Mutating a minibinder against a Flavobacteriales phospholipase/carboxylesterase/thioesterase domain-containing protein

Target sequence: MSLFYSVQAPETITENTRAIFYIHGYGSNEQDLLALTQDLPKDILHVSFRGRFPVEMSGGYAWYDINFNHPEEYFHKEQAVESLNALLNAFVEIQKKYGIKDGNISLCGFSQGGILAYALAFKNPHLFSKIACMSAYPEEKLLNDIPKDRKKLNQLRFFISHGTDDAIIPIEWGKKGADLLYDLSCYFTFREYMFGHGINQKNYIDLVEFLSNA

Starting binder: VSIHRRIPASLDEGPPATRLDATEEDDSLVVRRAEQLAEEILDAYDNGEDPEERAEEFKERYGDEVDLDAEFDVDEDGNVLFTATLTARRR

The two are predicted to dock like this:
Amino acid sequence: MSLFYSVQAPETITENTRAIFYIHGYGSNEQDLLALTQDLPKDILHVSFRGRFPVEMSGGYAWYDINFNHPEEYFHKEQAVESLNALLNAFVEIQKKYGIKDGNISLCGFSQGGILAYALAFKNPHLFSKIACMSAYPEEKLLNDIPKDRKKLNQLRFFISHGTDDAIIPIEWGKKGADLLYDLSCYFTFREYMFGHGINQKNYIDLVEFLSNA
Amino acid sequence: VSIHRRIPASLDEGPPATRLDATEEDDSLVVRRAEQLAEEILDAYDNGEDPEERAEEFKERYGDEVDLDAEFDVDEDGNVLFTATLTARRR
């Protein structure tokens, strides 16, 4: 199953070219996080993916359906697994198409996309270097493939951020991500912002700095 | 800005864990200095150098920019626990 995605390629691609892959939140689309690219280095390959499932109310897309009526039904696992597999297949396809080496991919995920970024990073850590998980949390039901050898996670650098006033995903859920990363001996920064569910100006500036550095 | 590191008693027991916590109110320079300190502590550990001495040297080097409060402890399993708080120098 192929995904729709948008590409902004640098003028020249070499064996050292880094890529940033973007995963939007529920009800949004592949254009949402691309605003970041105007402030990032010009030699990066940017690829932003569109969710598999249309959301009629917003005109956007989702990676999996959610149900607010009942907490244990909040998460559509089968759709999420399908989306993870489709994303991973697309990542490999793009690596081959543009010559992007393992270890040169950064992930940038927001909300539902950040939840998926955790799962992608743990399932295939060798592909990635930097992982940004914003307004998100690690969903245990998606984390079946965490490497037992924690040294396999050594090259990863996580930027996890959260609004203190987030009414959609309480910051305590984001803090579970920090606890998990620490237990897995990861290298990460946890950033709190005086904002709701979203990315304010300071969060944006810090995120751009994180993604800009090799 | 706070730093929390867990450094295993032996490198064979696994990699060090590194956590940096920052809020919107933290100065960008202080955050960058905290990241630098975390890397210098790991470097000292990897090279068999004294991490406490490295932290003291850092405190002297950047004392006009940041106030640094650092502590080293050892847990029940022999892991070295490094914690630090960096704040902007007032004055």
């Amino acid at each position: 199953m192929s995904l729709f995605y948008s590409v902004q390629a640098p003028e020249t691609i070499t064996e050292n070219t880094r890529a940033i892959f973007y995963i939007h939140g529920y009800g949004s689309n592949e254009q949402d996080l691309l605003a970041l690219t105007q402030d990032l280095p010009k030699d990066i390959l940017h690829v932003s993916f569109r969710g598999r499932f249309p959301v009629e109310m917003s005109g956007g897309y989702a990676w999996y359906d959610i149900n607010f009526n009942h907490p244990e039904e909040y998460f559509h696992k089968e759709q999420a697994v399908e989306s993870l597999n489709a994303l991973l297949n697309a990542f490999v396809e793009i690596q081959k198409k543009y010559g992007i080496k393992d270890g040169n991919i950064s992930l940038c995920g927001f909300s539902q996309g950040g939840i998926l970024a955790y799962a992608l990073a743990f399932k295939n850590p060798h592909l990635f270097s930097k992982i940004a998980c914003m307004s998100a949390y690690p969903e245990e039901k998606l984390l079946n493939d965490i490497p037992k050898d924690r040294k396999k996670l050594n090259q990863l650098r996580f930027f996890i951020s959260h609004g203190t006033d987030d009414a959609i995903i309480p910051i305590e859920w984001g803090k579970k991500g920090a606890d998990l990363l620490y237990d897995l001996s990861c290298y990460f920064t946890f950033r709190e912002y005086m904002f709701g569910h979203g990315i304010n100006q300071k969060n944006y500036i810090d995120l751009v700095e994180f993604l800009s550095n090799a | 800005v706070s730093i929390h590191r867990r450094i295993p008693a032996s490198l064979d027991e696994g990699p060090p864990a590194t956590r940096l916590d920052a809020t919107e109110e933290d100065d960008s320079l202080v955050v960058r200095r905290a990241e630098q300190l975390a890397e210098e502590i790991l470097d000292a550990y990897d090279n068999g150098e004294d991490p406490e001495e490295r932290a003291e040297e850092f405190k002297e080097r950047y004392g006009d920019e940041v106030d640094l409060d650092a502590e080293f402890d050892v847990d029940e399993d022999g892991n070295v626990l490094f914690t630090a708080t960096l704040t902007a120098r007032r004055r």

All structures and binding outcomes here are computed predictions, and none has been measured.

Round 1. The binder takes P15→E + A17→S + E24→R. P15 rests against target K151 and N154, and A17 against target Y182 and S185. E24, in a loop, pairs its backbone with target E192, lies against Y193 and K202, and hydrogen-bonds to N200 and the M194 backbone. The change is predicted to reduce affinity sharply. No reliable pose emerges, so we can only infer why: arginine may sit badly near target K202, though the other mutations also disturb packing sites.

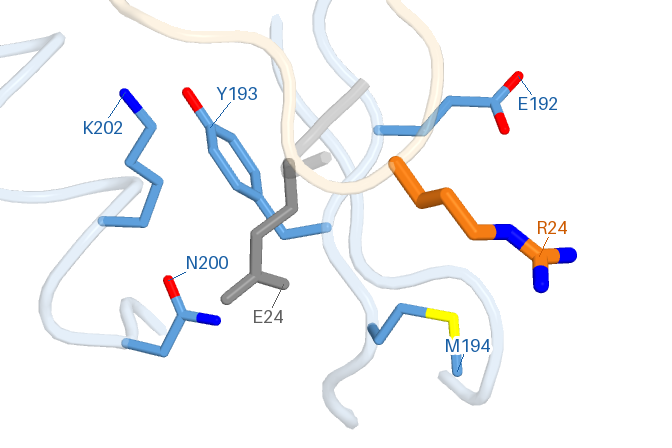
Binder E24→R near target E192, Y193, N200 and K202, with the old side chain gray, the new one orange and target residues blue. Here and below, any dashes link polar atoms that lie close in one sampled model; the text goes by what most predictions agree on, which may be fewer bonds.

Round 2. Next comes L11→P + E24→R + E39→S. L11 only grazes target K151, E24 holds the site around N200, and E39, on the first helix, packs and hydrogen-bonds with target Y187. The modelled interaction is far weaker than the starting design's, which remains the current lead. The binder cannot be placed confidently. Replacing both glutamates plausibly loosens separate anchors at once.

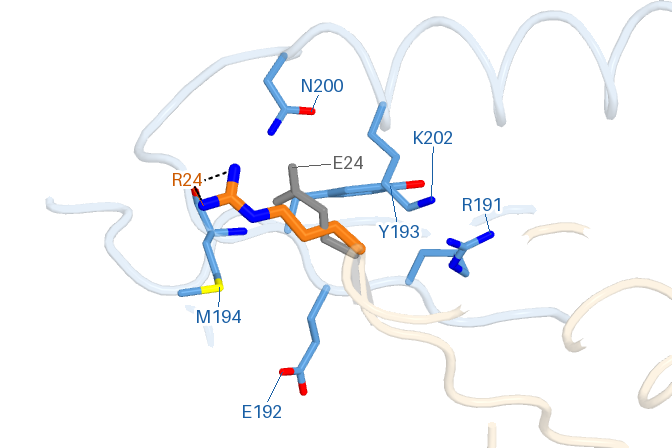
Binder E24→R with target R191, E192, Y193, N200 and K202.

Round 3. In L11→Y + P16→K + E24→N, the first two residues merely brush target K151 and S185, respectively, while E24 is well engaged. These mutations are predicted to make binding much worse, and the pose is again uncertain. Asparagine can hydrogen-bond, but may lack glutamate's reach toward target N200 and M194.

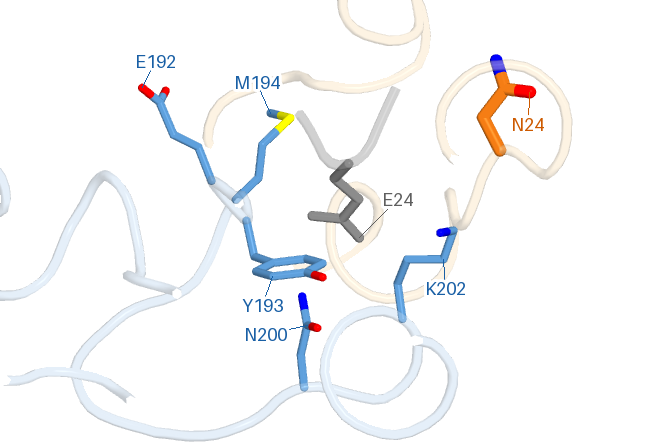
Binder E24→N, laid onto the earlier design's pose, beside target M194, N200 and K202.

Round 4. P15→I + R32→I + E39→S replaces the proline against target K151 and N154, an arginine salt-bridged to target E209, and the glutamate on target Y187. The variant lowers predicted affinity. I15 keeps only N154, I32 hardly reaches E209, and S39 makes no lasting contact. Binder R6 is no longer close to the like-charged target R150, but any relief is probably outweighed by the lost packing and polar contacts.

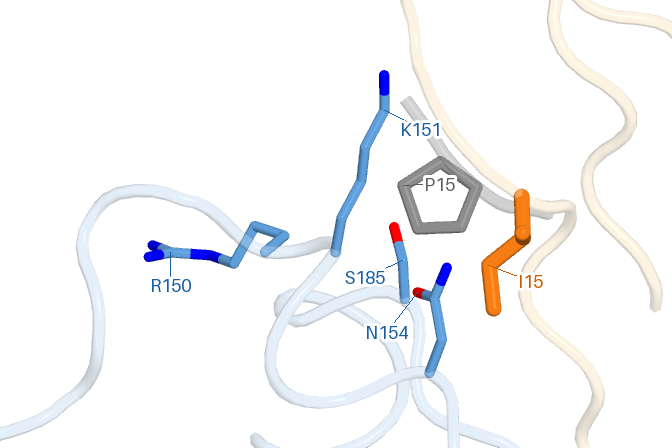
Binder P15→I with target R150, K151, N154 and S185.

Round 5. E24→R + A38→V + E39→D alters the loop glutamate by target N200 and two helix residues facing target Y187, A38 marginally and E39 closely. The computed interaction is much weaker than the current lead's, with no trustworthy pose. E24→R is common to three such results, which makes it suspect, although the shorter aspartate might also fall short of Y187.

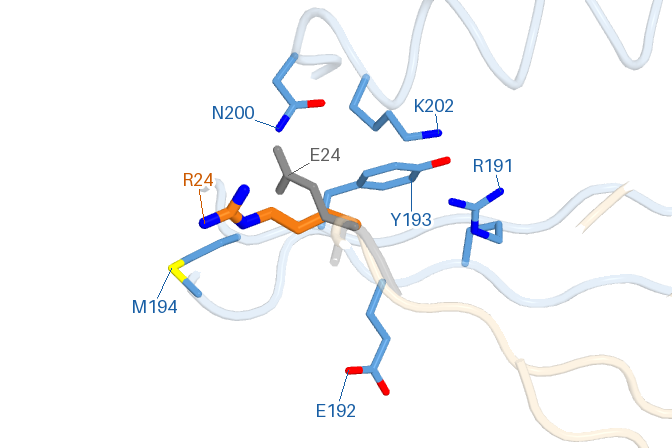
Binder E24→R amid target E192, Y193, M194, N200 and K202.

Round 6. The mutations are H4→I + P16→T + E24→H. H4 lies on target Y182, P16 skims S185, and E24 hydrogen-bonds to N200 and M194. The binder is expected to bind worse. I4 and T16 keep the old contacts. H24 retains backbone pairing with target E192 and packs on Y193 and M194, but loses the N200 and M194 hydrogen bonds and the K202 packing, a likely cost. Binder D26 gains a backbone hydrogen bond to target K202, while P15 leaves target N154 and L20 loses its hydrogen bond to target T189.

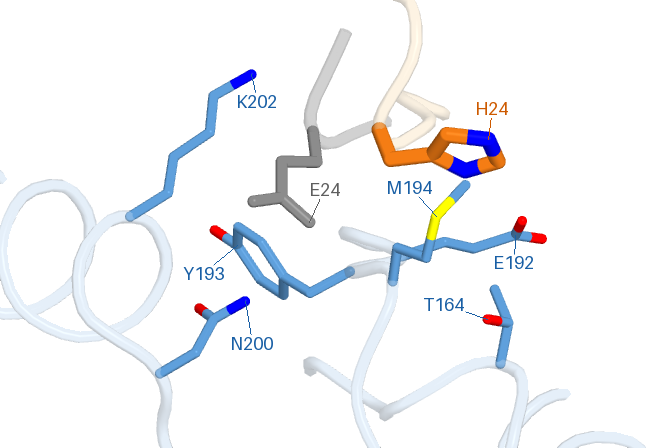
Binder E24→H beside target E192, Y193, M194, N200 and K202.

Round 7. A17→D + T18→W falls in the binder's second strand. A17 nestles against target Y182 and S185, while T18 pairs its backbone with target C186 and F188 and packs on Y187. The prediction is a large drop in affinity, without a dependable pose. A charge in alanine's place, or a bulky indole in threonine's, could keep the strands from pairing.

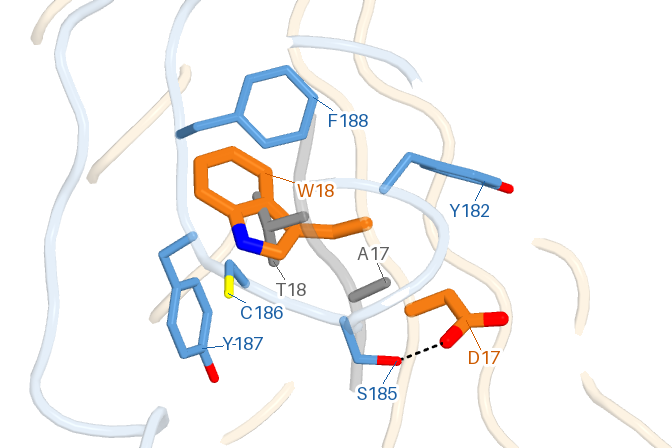
Binder A17→D and T18→W along target Y182, S185, C186, Y187 and F188.

Round 8. L11→Q + L20→A + E24→D changes the glancing contact with target K151, a leucine that pairs with target F188 and F190 and covers T189, and the glutamate at N200. The predicted interaction is far weaker than the current lead's, and the placement is unresolved. Keeping the charge at 24 is not enough in this combination. Aspartate may be too short, or alanine may leave T189 uncovered.

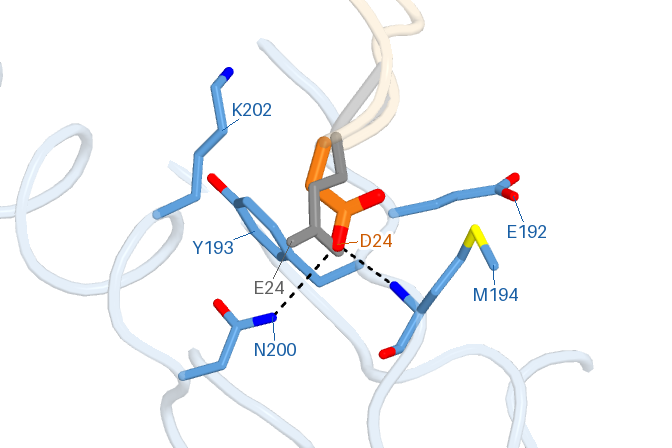
Binder E24→D with target E192, Y193, M194, N200 and K202.

Round 9. L11→P + E25→L involves two loop residues at the margins, L11 near target K151 and E25 just touching target M194. The binder is predicted to bind better, and this becomes the current lead. P11 remains peripheral, whereas L25 packs against M194. A nonpolar partner for methionine is the natural explanation, though proline may also help by stiffening its loop.

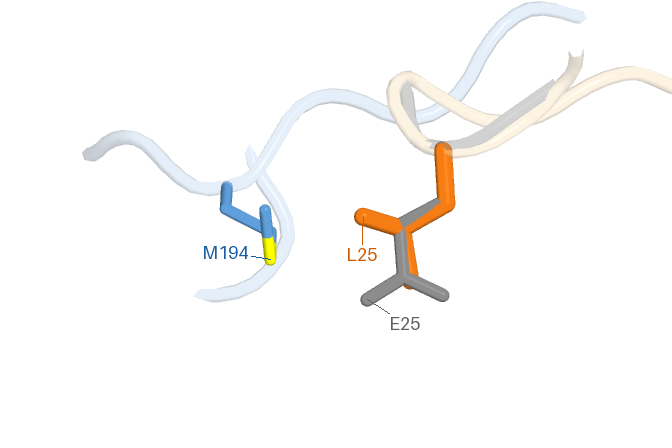
Binder E25→L next to target M194.

Round 10. On the new lead we have P11→V + L20→Y + E24→Y. P11 grazes target K151, L20 covers T189, and E24 hydrogen-bonds to N200 and M194. The variant is computed to lose much affinity and has no convincing pose. Tyrosine may crowd the paired strands at 20 or fail to reproduce glutamate's hydrogen bonds at 24.

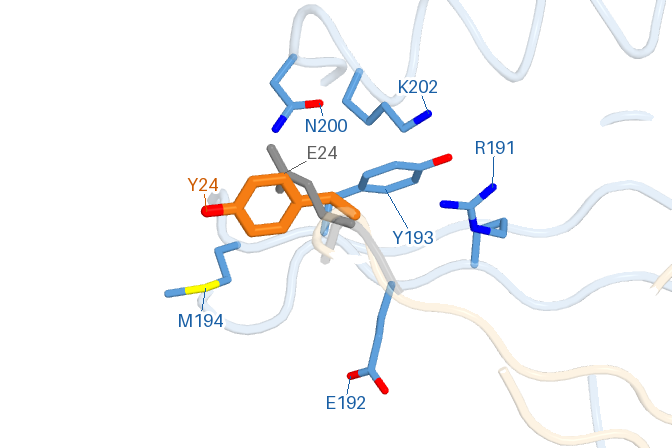
Binder E24→Y among target R191, E192, Y193, M194, N200 and K202.

Round 11. E24→L + R32→E + E39→Q again replaces the glutamate at target N200. In this lead R32 scarcely meets target E209, and E39 adds a salt bridge with target R157 to its Y187 contacts. The modelled interaction falls far below the current lead's, and the binding mode is uncertain. Each mutation could hurt: leucine has no hydrogen-bonding side chain, E32 may repel E209, and glutamine cannot form a salt bridge.

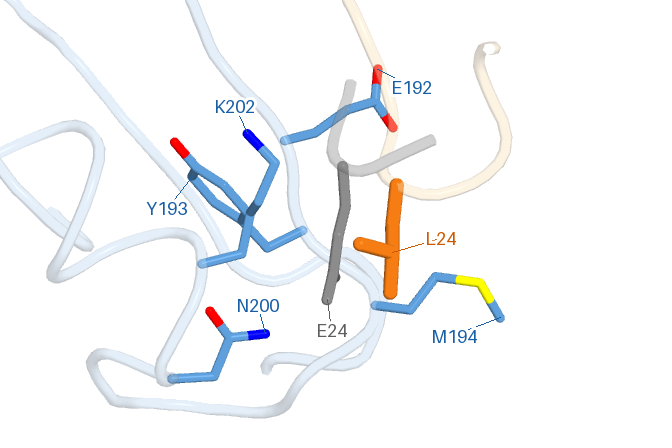
Binder E24→L with target Y193, M194, N200 and K202.

Round 12. A17→V + R19→D changes the alanine against target Y182 and S185, and an arginine that salt-bridges target D179 while lying across Y182 and F188. Predicted binding is much worse, with no credible pose. Aspartate would likely trade attraction to D179 for repulsion and give up the aromatic packing. Valine may also be too large at 17.

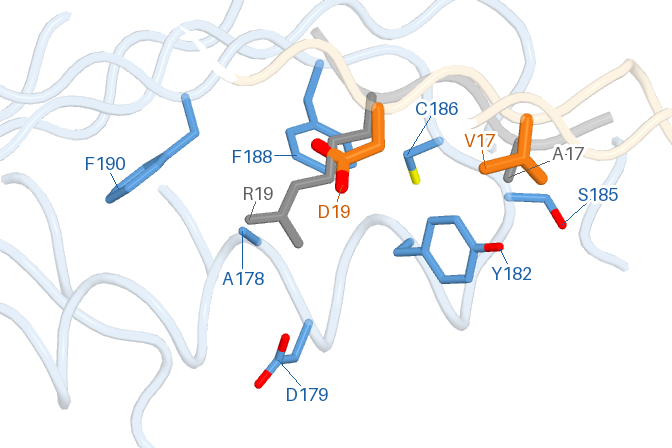
Binder R19→D and A17→V near target D179, Y182, S185 and F188.

Round 13. Now consider R6→W + P15→A. In the current lead R6 packs on target Y182 and hydrogen-bonds to it and S185. P15 touches target R150, K151, N154 and S185, with a backbone hydrogen bond to the last. The pair strongly reduces predicted affinity. W6 makes only faint contact with Y182, and A15 keeps just the K151 packing and the S185 hydrogen bond. Binder L20 picks up target Y187, apparently too little to offset those losses.

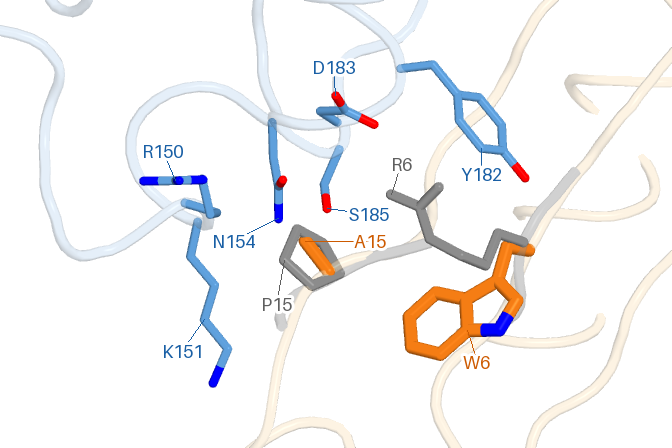
Binder P15→A and R6→W with target R150, K151, N154, Y182 and S185.

Round 14. D21→W + L42→Y replaces an aspartate that hardly meets target F190 and a helix leucine resting on target Y187. The computed interaction is far weaker than the current lead's. W21 does spread over target K175, A178, F190 and E192, hydrogen-bonding to E192. However, Y42 has no stable contact, and binder R19 loses its salt bridge to target D179. The established contacts seem to be worth more than the new surface.

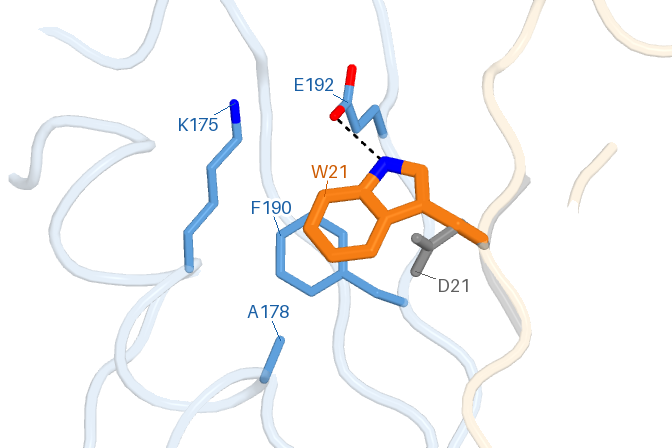
Binder D21→W with target K175, A178, F190 and E192.

Round 15. In H4→R + R5→M + R90→E, H4 packs on target Y182, R5 lightly touches Y182 and Y187, and R90 has no persistent target contact. The binder is predicted to bind much better, and this becomes the current lead. R4 keeps the Y182 packing and adds a hydrogen bond to it. M5 only brushes Y182, E90 stays uninvolved, and binder L20 loses its hydrogen bond to target T189. Arginine's long, polar-tipped side chain plausibly suits the tyrosine, but the mutations were not separated, and the contacts alone hardly explain so large a gain.

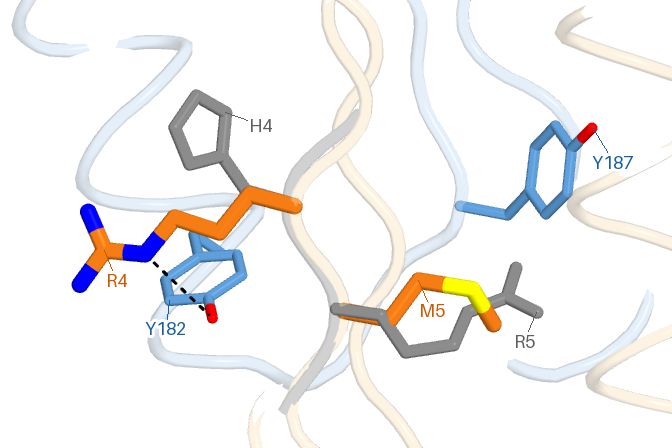
Binder H4→R and R5→M near target Y182 and Y187.

The best design carries H4→R + R5→M + L11→P + E25→L + R90→E. It has a confidently modelled interface and is predicted to bind far better than the start.

Final binder: VSIRMRIPASPDEGPPATRLDATELDDSLVVRRAEQLAEEILDAYDNGEDPEERAEEFKERYGDEVDLDAEFDVDEDGNVLFTATLTARER

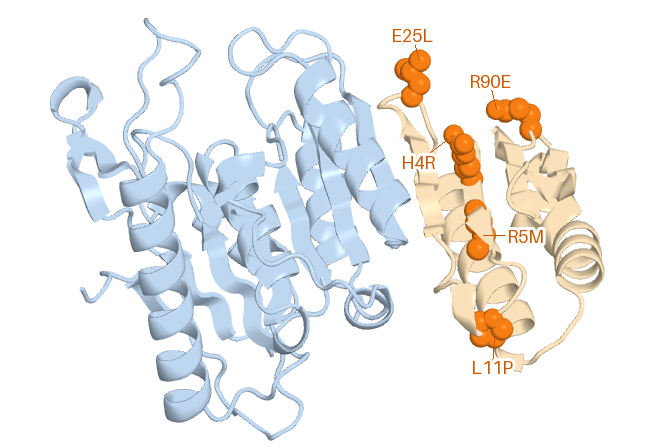
The final complex, with the target pale blue, the binder pale orange and side chains that differ from the start as orange spheres.

The predictions favor a binder that pairs a strand with target C186 to E192, through the backbones of T18, L20, A22 and E24. Around target Y182 they favor arginines at binder positions 4, 6 and 19, with R19 also bridging to target D179, and a small alanine at 17. Binder P15 fits against target R150, K151, N154 and S185. At the strand's other end, the preferred pair is glutamate at 24, hydrogen-bonding to target N200 and the M194 backbone, and leucine at 25, packing on M194. From the helix, E39 and L42 cover target Y187, while E39 and R32 meet the opposite charges of target R157 and E209.

The predictions argue against replacing E24, since every variant that did so fared worse. They also disfavor bulky aromatics along the paired strand, charge reversal at salt bridges, and shorter side chains at 39. No mutation was tried alone, so these preferences are inferred from combinations.